Scientist: The target is a calcineurin-like phosphoesterase domain-containing protein from an Actinomycetes bacterium, and the site is mostly loops, with a little helix.

Target: MIAIISDIHSNIQALKAVLKELEGVDEIWSLGDLVGYGPNPNEVIDILKGKLSISLAGNHDKGAIGKIDMSDFTKDAAQAIFFTQKELSSENKRYLEELPTTQTSKRFTLAHGAPGENEWEYILSYESALYNFDQFKTPWCFVGHTHLPVVFSKKAPHVLVPQEDEAIKLDSADKLIINPGSVGQPRDGIAKSSYALLDEKKNEFVLKRVDYDISATQEAMEKRGLPKNLIERLSMGL

Starting nanobody: QVQLVETGGGLVQPGGSLRLSCTASGFEYYLPIMTWYRQAPGKQRELVAVININNGVTNYTDSVRGRFTISRDNTKNMVYLQMNSLKPEDTAVYYCNVPLDDSWGQGTQVTVSS

Predicted structure:
């Protein structure tokens, strides 16, 4: 059993709620954006160190270590990254610096935004997915970045929106691009952390949602002076 | 590129109702979130309501919950905001938005005044 988590965004309350459900899993894979937006960047990195079999860098992780021009972020995202740069310990900055941007494991390709070289790319349409099916050689690919749970299938030109606790079969004759949604900042209107469980024995995955203490996260963000829009959207699932 | 046009604003008395409409075009169907924001003079934009157009899930900021209703007509590519029991504090320019595309309309003015 493998857990796939993504877009944690310094939300220690959401991460703790998810990790509580992961007792007994064999591996945890992170698709990146451990930090950015949220109030607790060190706490998220500290709790995850030594627990991740795979840990990718996302665009906010690179922003936090000065690898991306701040003009490439929205105003609110840039403010949160400036806060994160100031808060991160030297040890945790070094941890982020060493993360790869893509990795292959078993029959999966993993990337933050897309399996190509553009870490900023959102895969949000079937046309974008069709292009990206040619960018990896494994049968299946996990991506994050959009914060939206979704499956794109090459074999049948349609989008599947995974439902909570519904098993989705992995067929090696059908290339898939799969997004587990966001742990720390869901954007599908459901204000619950999102992650996936992969059952390799059954060749299937299941989307999971878990409640967390949103108010505690919002209080921590207010105390740290983070932008009001980033605070308010958490309870809206944005 | 998504194009958004808001209509339905106007002047209304306290306790009155208005229905705002947002017409979207150039829209990729897998942008499942549409929102309404508002901005009062001298204030920052604030979120009002959200809808997931695929599953129908909605949410609202506390100040409008129970008074405002967001809805969509998928056949017309329209999103609505029904605003009931309007208060002077609801006076603002109202914008529809597709967050991940960062697309905004020009806005529609709502004025609640006795």
């Amino acid at each position: 059993m493998i857990a796939i988590i993504s877009d944690i965004h310094s939300n220690i309350q959401a991460l703790k709620a998810v990790l509580k459900e992961l007792e007994g899993v064999d591996e945890i894979w992170s698709l990146g954006d451990l930090v950015g937006y949220g109030p607790n960047p060190n706490e998220v990195i500290d709790i995850l160190k030594g627990k991740l079999s795979i840990s990718l860098a996302g665009n906010h992780d690179k922003g936090a270590i000065g690898k991306i021009d701040m003009s490439d972020f929205t105003k609110d995202a840039a403010q949160a990254i400036f806060f994160t740069q100031k808060e991160l310990s030297s040890e945790n900055k070094r941890y982020l610096e060493e993360l790869p941007t893509t990795q292959t494991s078993k029959r999966f390709t993993l990337a933050h935004g897309a399996p190509g070289e553009n870490e900023w790319e959102y895969i949000l349409s079937y046309e974008s997915a069709l292009y990206n099916f040619d960018q990896f050689k494994t049968p299946w690919c996990f991506v994050g970045h959009t914060h939206l749970p979704v499956v794109f299938s090459k074999k049948a030109p349609h989008v599947l929106v995974p439902q909570e606790d519904e098993a989705i079969k992995l067929d090696s004759a059908d290339k898939l691009i799969i997004n587990p949604g966001s742990v720390g900042q869901p954007r599908d209107g459901i204000a619950k952390s999102s992650y996936a469980l992969l059952d390799e024995k059954k060749n299937e995955f299941v989307l999971k949602r878990v409640d967390y203490d949103i108010s505690a996260t919002q209080e921590a963000m207010e105390k740290r002076g983070l932008p009001k829009n980033l605070i308010e959207r958490l309870s809206m699932g944005l | 590129q998504v194009q958004l046009v808001e209509t339905g604003g106007g002047l209304v008395q306290p306790g009155g109702s208005l229905r705002l409409s947002c017409t979207a075009s150039g829209f990729e169907y897998y942008l499942p979130i549409m929102t309404w924001y508002r901005q009062a003079p001298g204030k920052q934009r604030e979120l009002v309501a959200v809808i997931n157009i695929n599953n129908g899930v909605t949410n609202y900021t506390d100040s409008v919950r129970g008074r405002f209703t967001i809805s969509r007509d998928n056949t017309k590519n329209m999103v609505y905001l029904q605003m009931n029991s309007l208060k002077p504090e609801d006076t603002a320019v109202y914008y529809c938005n597709v967050p991940l595309d960062d697309s905004w309309g020009q806005g529609t003015q709502v004025t609640v005044s006795s």

Colleague: Structures and outcomes here are all computed, with no experimental support. Numbering is sequential along each chain, and residues above 120 are the target's.

Scientist: The first trial makes Tyr30Leu and Ile33Phe in CDR1. Tyr30 rests on the target's Val150, Val159 and Val161, and Ile33 on Asp188. How is binding affected?

Colleague: It is predicted to become less favourable. No reliable pose emerges, so the cause is unclear.

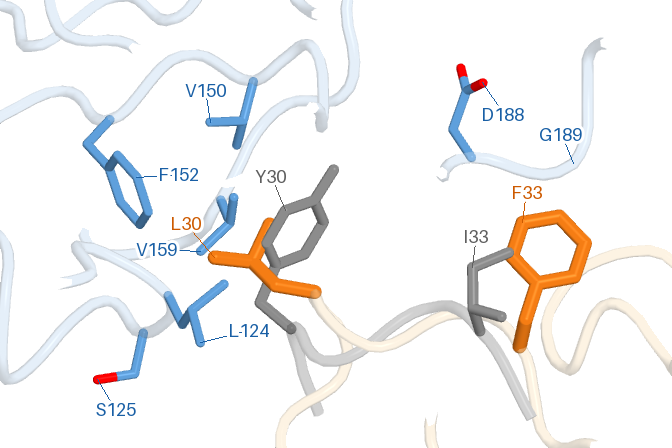
Tyr30Leu and Ile33Phe with target Val159 and Asp188 (old side chains gray, new orange, target blue). Throughout, dashed lines are the polar contacts of just the one model drawn; a bond that most other predictions lack is treated as absent in the text.

Scientist: Do Tyr30Val and Ile33Trp, at those same contacts, reduce affinity?

Colleague: Yes, predicted affinity drops sharply, again without a dependable pose. Shrinking position 30 may lose hydrophobic contact, or enlarging 33 may crowd the target.

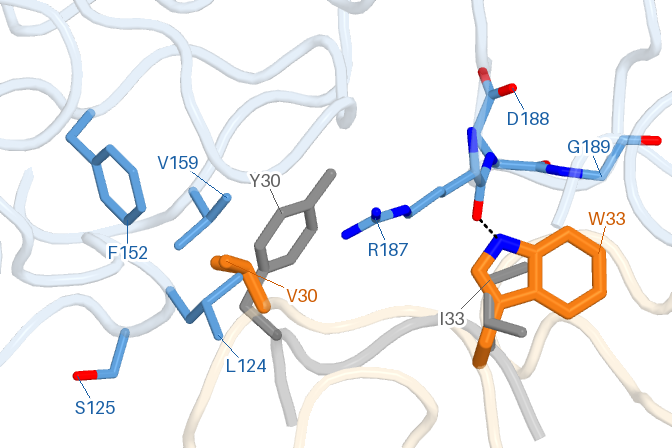
Tyr30Val and Ile33Trp with target Val159 and Asp188.

Scientist: Tyr30Lys comes with Leu100Gln in CDR3, where leucine touches the target's Leu148. Tighter or looser?

Colleague: Far looser in the prediction, with no settled placement. Both changes put polar groups against hydrophobic surface, which is probably costly.

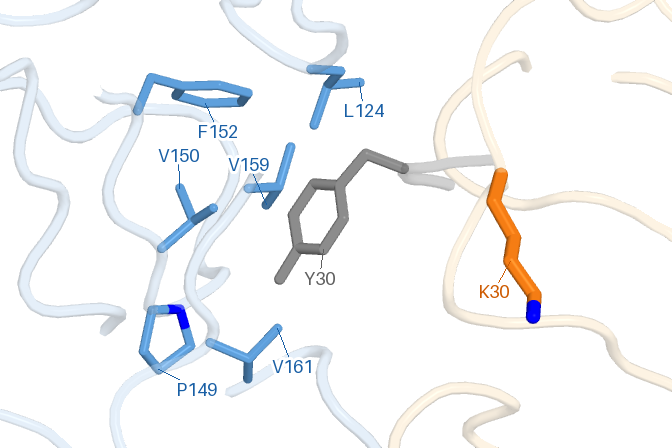
Tyr30Lys, laid onto the earlier pose, with target Val150, Val159 and Val161.

Scientist: Next are Tyr30Leu, Pro32Val and Asn59Phe. Pro32 touches Leu148, while Asn59 in CDR2 hydrogen-bonds to the Ser235 backbone and contacts Met236. Do they help or hurt?

Colleague: They hurt badly in the model, and the pose is uncertain. Phenylalanine cannot make that side-chain bond, though any of the changes could be responsible. The starting design remains our template.

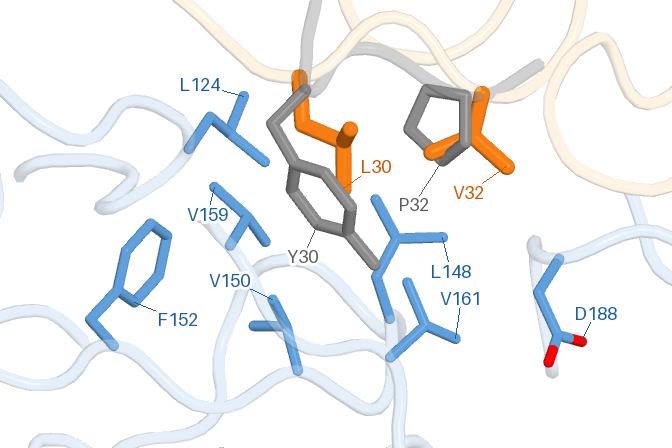
Tyr30Leu and Pro32Val with target Leu148 and Val161.

Scientist: How does Leu100Tyr alone, at the Leu148 contact, affect binding?

Colleague: Predicted binding becomes more favourable, making this the template. Tyr100 keeps Leu148, adds Tyr122, Leu124 and Thr146, and hydrogen-bonds to the Thr146 backbone. The larger, polar-tipped ring apparently fills space that leucine leaves empty.

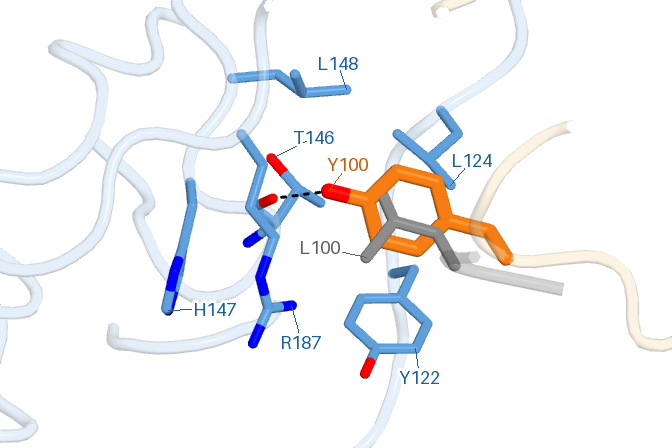
Leu100Tyr with target Tyr122, Leu124, Thr146 and Leu148.

Scientist: In this template Tyr30 touches Val159, and Leu31 has no consistent contact. Do Tyr30Phe, Leu31Val and Tyr100Glu reduce affinity?

Colleague: Yes, computed affinity falls steeply, with no trustworthy pose. I suspect the charge replacing Tyr100 in its largely hydrophobic surroundings, but that change is not isolated.

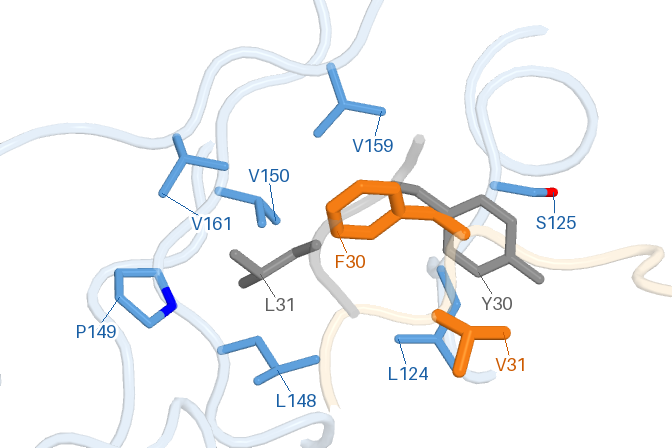
Tyr30Phe and Leu31Val with target Leu124 and Val159.

Scientist: With only Tyr100Asn at that pocket, is binding tighter or looser than the template's?

Colleague: Much looser, by prediction. Asn100 merely grazes Thr146, Leu148, Arg187 and Arg233, and the backbone bond disappears. A small polar group seems unable to replace the ring.

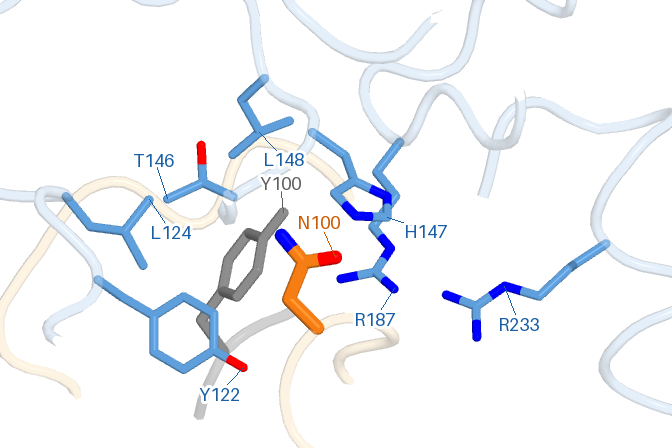
Tyr100Asn with target Tyr122, Thr146 and Leu148.

Scientist: Pro32 now lacks a steady contact, and Asn55 in CDR2 only brushes Ile190. Do Pro32Tyr and Asn55Glu help or hurt?

Colleague: They help greatly in the model, and both carry forward. Tyr32 lies against Leu148, Pro149, Val161 and Asp188 and hydrogen-bonds to the Pro149 backbone, while binder Val50 gains Gly189. Glu55 makes no lasting contact, so the tyrosine is the likelier cause, though it is not tested alone.

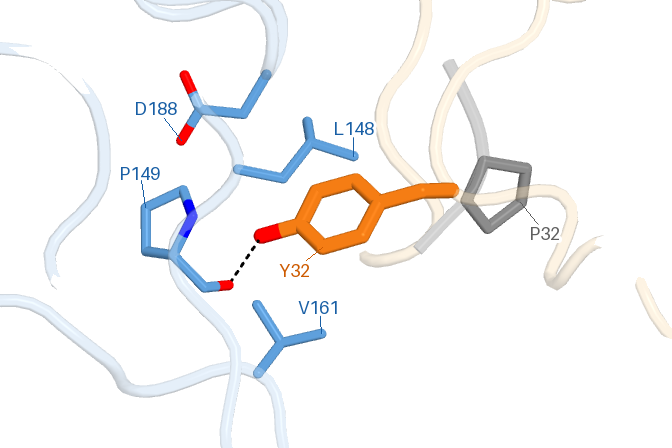
Pro32Tyr with target Leu148, Pro149, Val161 and Asp188.

Scientist: Tyr29 in CDR1 sits on Leu124, Tyr32 holds those new contacts, and Asn59 still bonds to Ser235. What do Tyr29Ile, Tyr32Phe and Asn59Arg do?

Colleague: Binding is predicted to become far less favourable, with no convincing pose. Losing the Tyr32 hydroxyl and the Asn59 amide could break both backbone bonds.

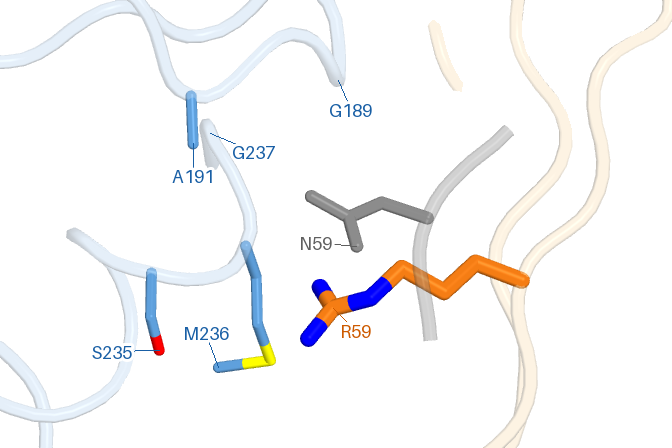
Asn59Arg with target Ser235 and Met236.

Scientist: Do Tyr29Leu, Ile33Val and Asn54Val reduce affinity? The old residues touch Leu124, Asp188 and, faintly, Gln163, respectively.

Colleague: No, predicted affinity is about steady, so the template stays. Val33 keeps Asp188, and Val54 meets Val161 and Gln163. Binder Asn52 and Glu55 reach Ile190, and Glu55 bonds to the Glu164 backbone. But Leu29 only skims Val159, and Asn59 loses its Ser235 bond, so gains and losses may cancel.

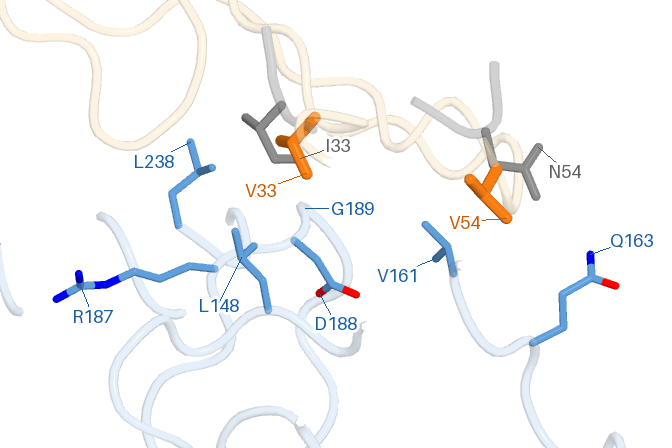
Ile33Val and Asn54Val with target Val161, Gln163 and Asp188.

Scientist: Take Tyr29His, Ile33Met and Asn59Leu, at the contacts with Leu124, Asp188 and Ser235. Tighter or looser?

Colleague: Far looser, as modelled. His29 shifts to Ser125, Met33 adds Leu238, and Leu59 keeps Met236 without the Ser235 bond. Binder Asn52 loses its bond to the Asp188 backbone, and Val50 and Val57 lose Gly189 and Ile190. New contacts from binder Thr58 and Tyr100 apparently cannot offset this disturbance of CDR2.

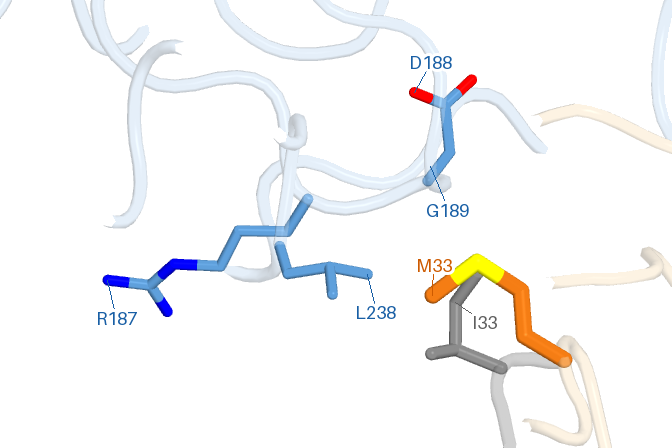
Ile33Met with target Asp188 and Leu238.

Scientist: Does Ile33Val by itself, against Asp188, help or hurt?

Colleague: Neither, in the prediction, and it is not adopted. Valine keeps the contact, and Tyr100 gains a hydrogen bond to Arg187 without clear benefit. Isoleucine's extra carbon seems dispensable.

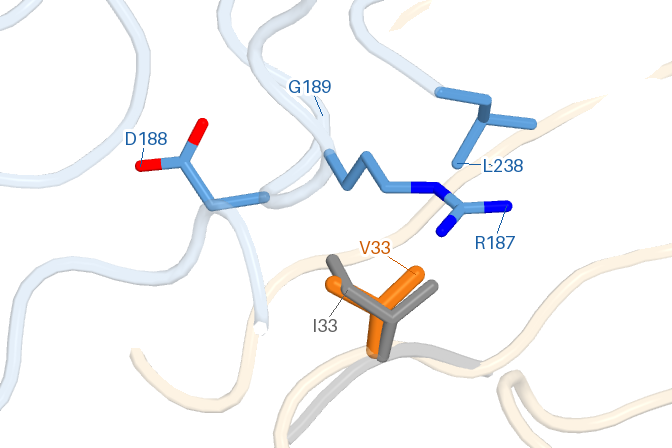
Ile33Val with target Arg187 and Asp188.

Scientist: Ile33Trp now joins Val57Gln and Thr58Ile in CDR2. Val57 rests on Ile190, and Thr58 hardly reaches Gly189. How does binding respond?

Colleague: Its computed favourability plunges, leaving no credible pose. Both Trp33 variants fare badly, which suggests crowding, although making position 57 polar could also matter.

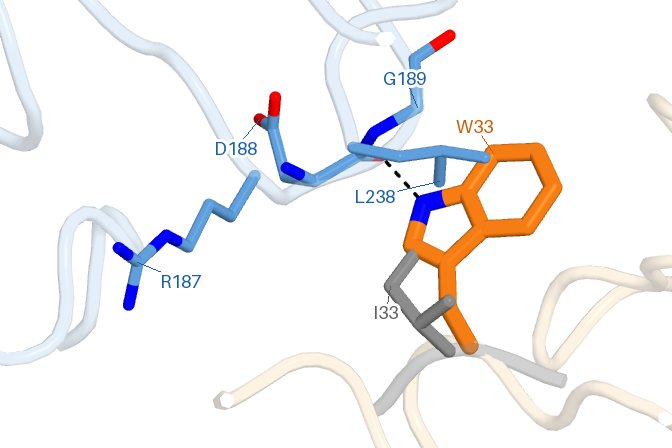
Ile33Trp with target Asp188 and Gly189.

Scientist: Do Glu28Gly, Tyr30Phe and Ile33Val reduce affinity? Glu28 brushes Ser125, Tyr30 touches Val159 and bonds backbone to backbone with Leu124, and Ile33 meets Asp188.

Colleague: No, predicted affinity rises, and this becomes the template. Phe30 keeps those contacts and adds Val161, and Tyr100 now leans on Arg187. Gly28 and Val33 touch what their predecessors did. Since Ile33Val alone is neutral, a ring better suited to the valines or a more flexible loop may explain the gain. The earlier loss with Phe30 then probably comes from its companion changes.

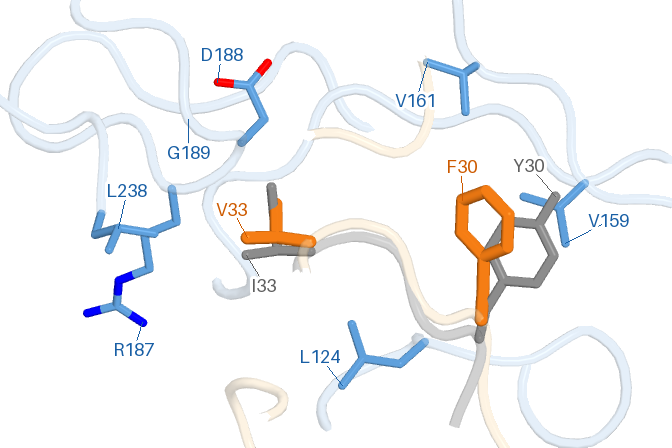
Tyr30Phe and Ile33Val with target Val159, Val161 and Asp188.

Scientist: Asn54 barely reaches Gln163, and Pro99 in CDR3 has no stable contact. Do Asn54Val and Pro99Val bind tighter or looser than the template?

Colleague: Looser, the model says. Val54 meets Val161, Val99 grazes Arg187 and Leu238, and binder Asn52 and Glu55 reach Ile190. However, Tyr32 loses packing against Pro149, and Asn59 trades the Ser235 backbone for that of Gly189. Both Val54 variants lose the Ser235 bond, hinting that it shifts CDR2.

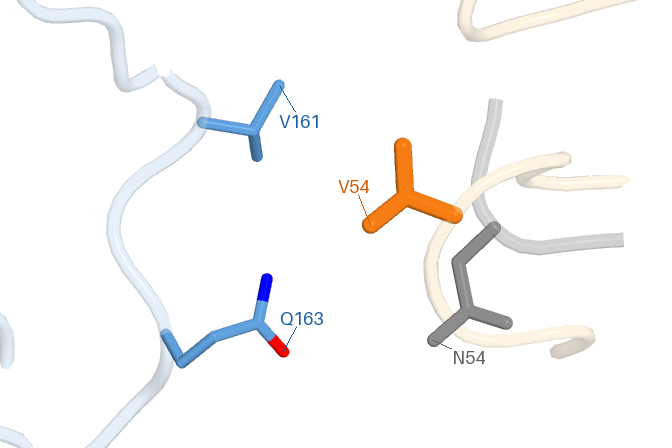
Asn54Val with target Val161 and Gln163.

Scientist: Which design is best overall?

Colleague: The one carrying Glu28Gly, Tyr30Phe, Pro32Tyr, Ile33Val, Asn55Glu and Leu100Tyr. It is predicted to bind far better than the start, with a confidently modelled interface.

Final sequence: QVQLVETGGGLVQPGGSLRLSCTASGFGYFLYVMTWYRQAPGKQRELVAVININEGVTNYTDSVRGRFTISRDNTKNMVYLQMNSLKPEDTAVYYCNVPYDDSWGQGTQVTVSS

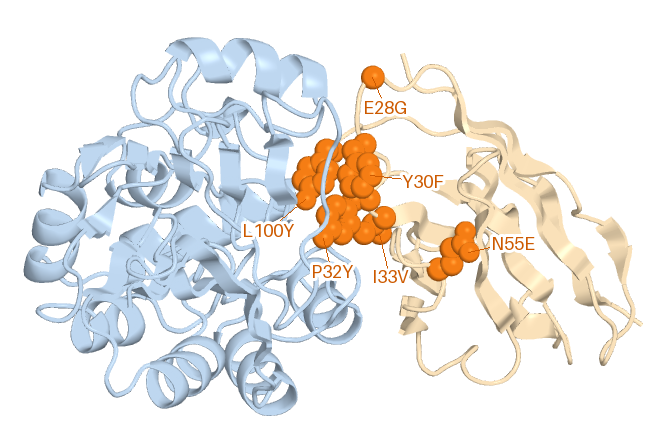
The final complex, target pale blue and binder pale orange, with changed side chains as orange spheres.

Scientist: So what does this target want from a binder?

Colleague: The predictions favor tyrosines at binder positions 32 and 100, each packing around the target's Leu148 and hydrogen-bonding to its backbone nearby. They favor an aromatic ring at 30 against Val159 and Val161, and valine or isoleucine at 33. Asn52 and Asn59 supply bonds to the Asp188 and Ser235 backbones, while Leu47, Val50 and Val57 provide hydrophobic packing around Met236, Leu238 and Ile190. Avoid small polar residues at 100. On weaker evidence, from combined changes, also avoid charge at 100, ring loss at 30, bulk at 33 and replacing Asn59.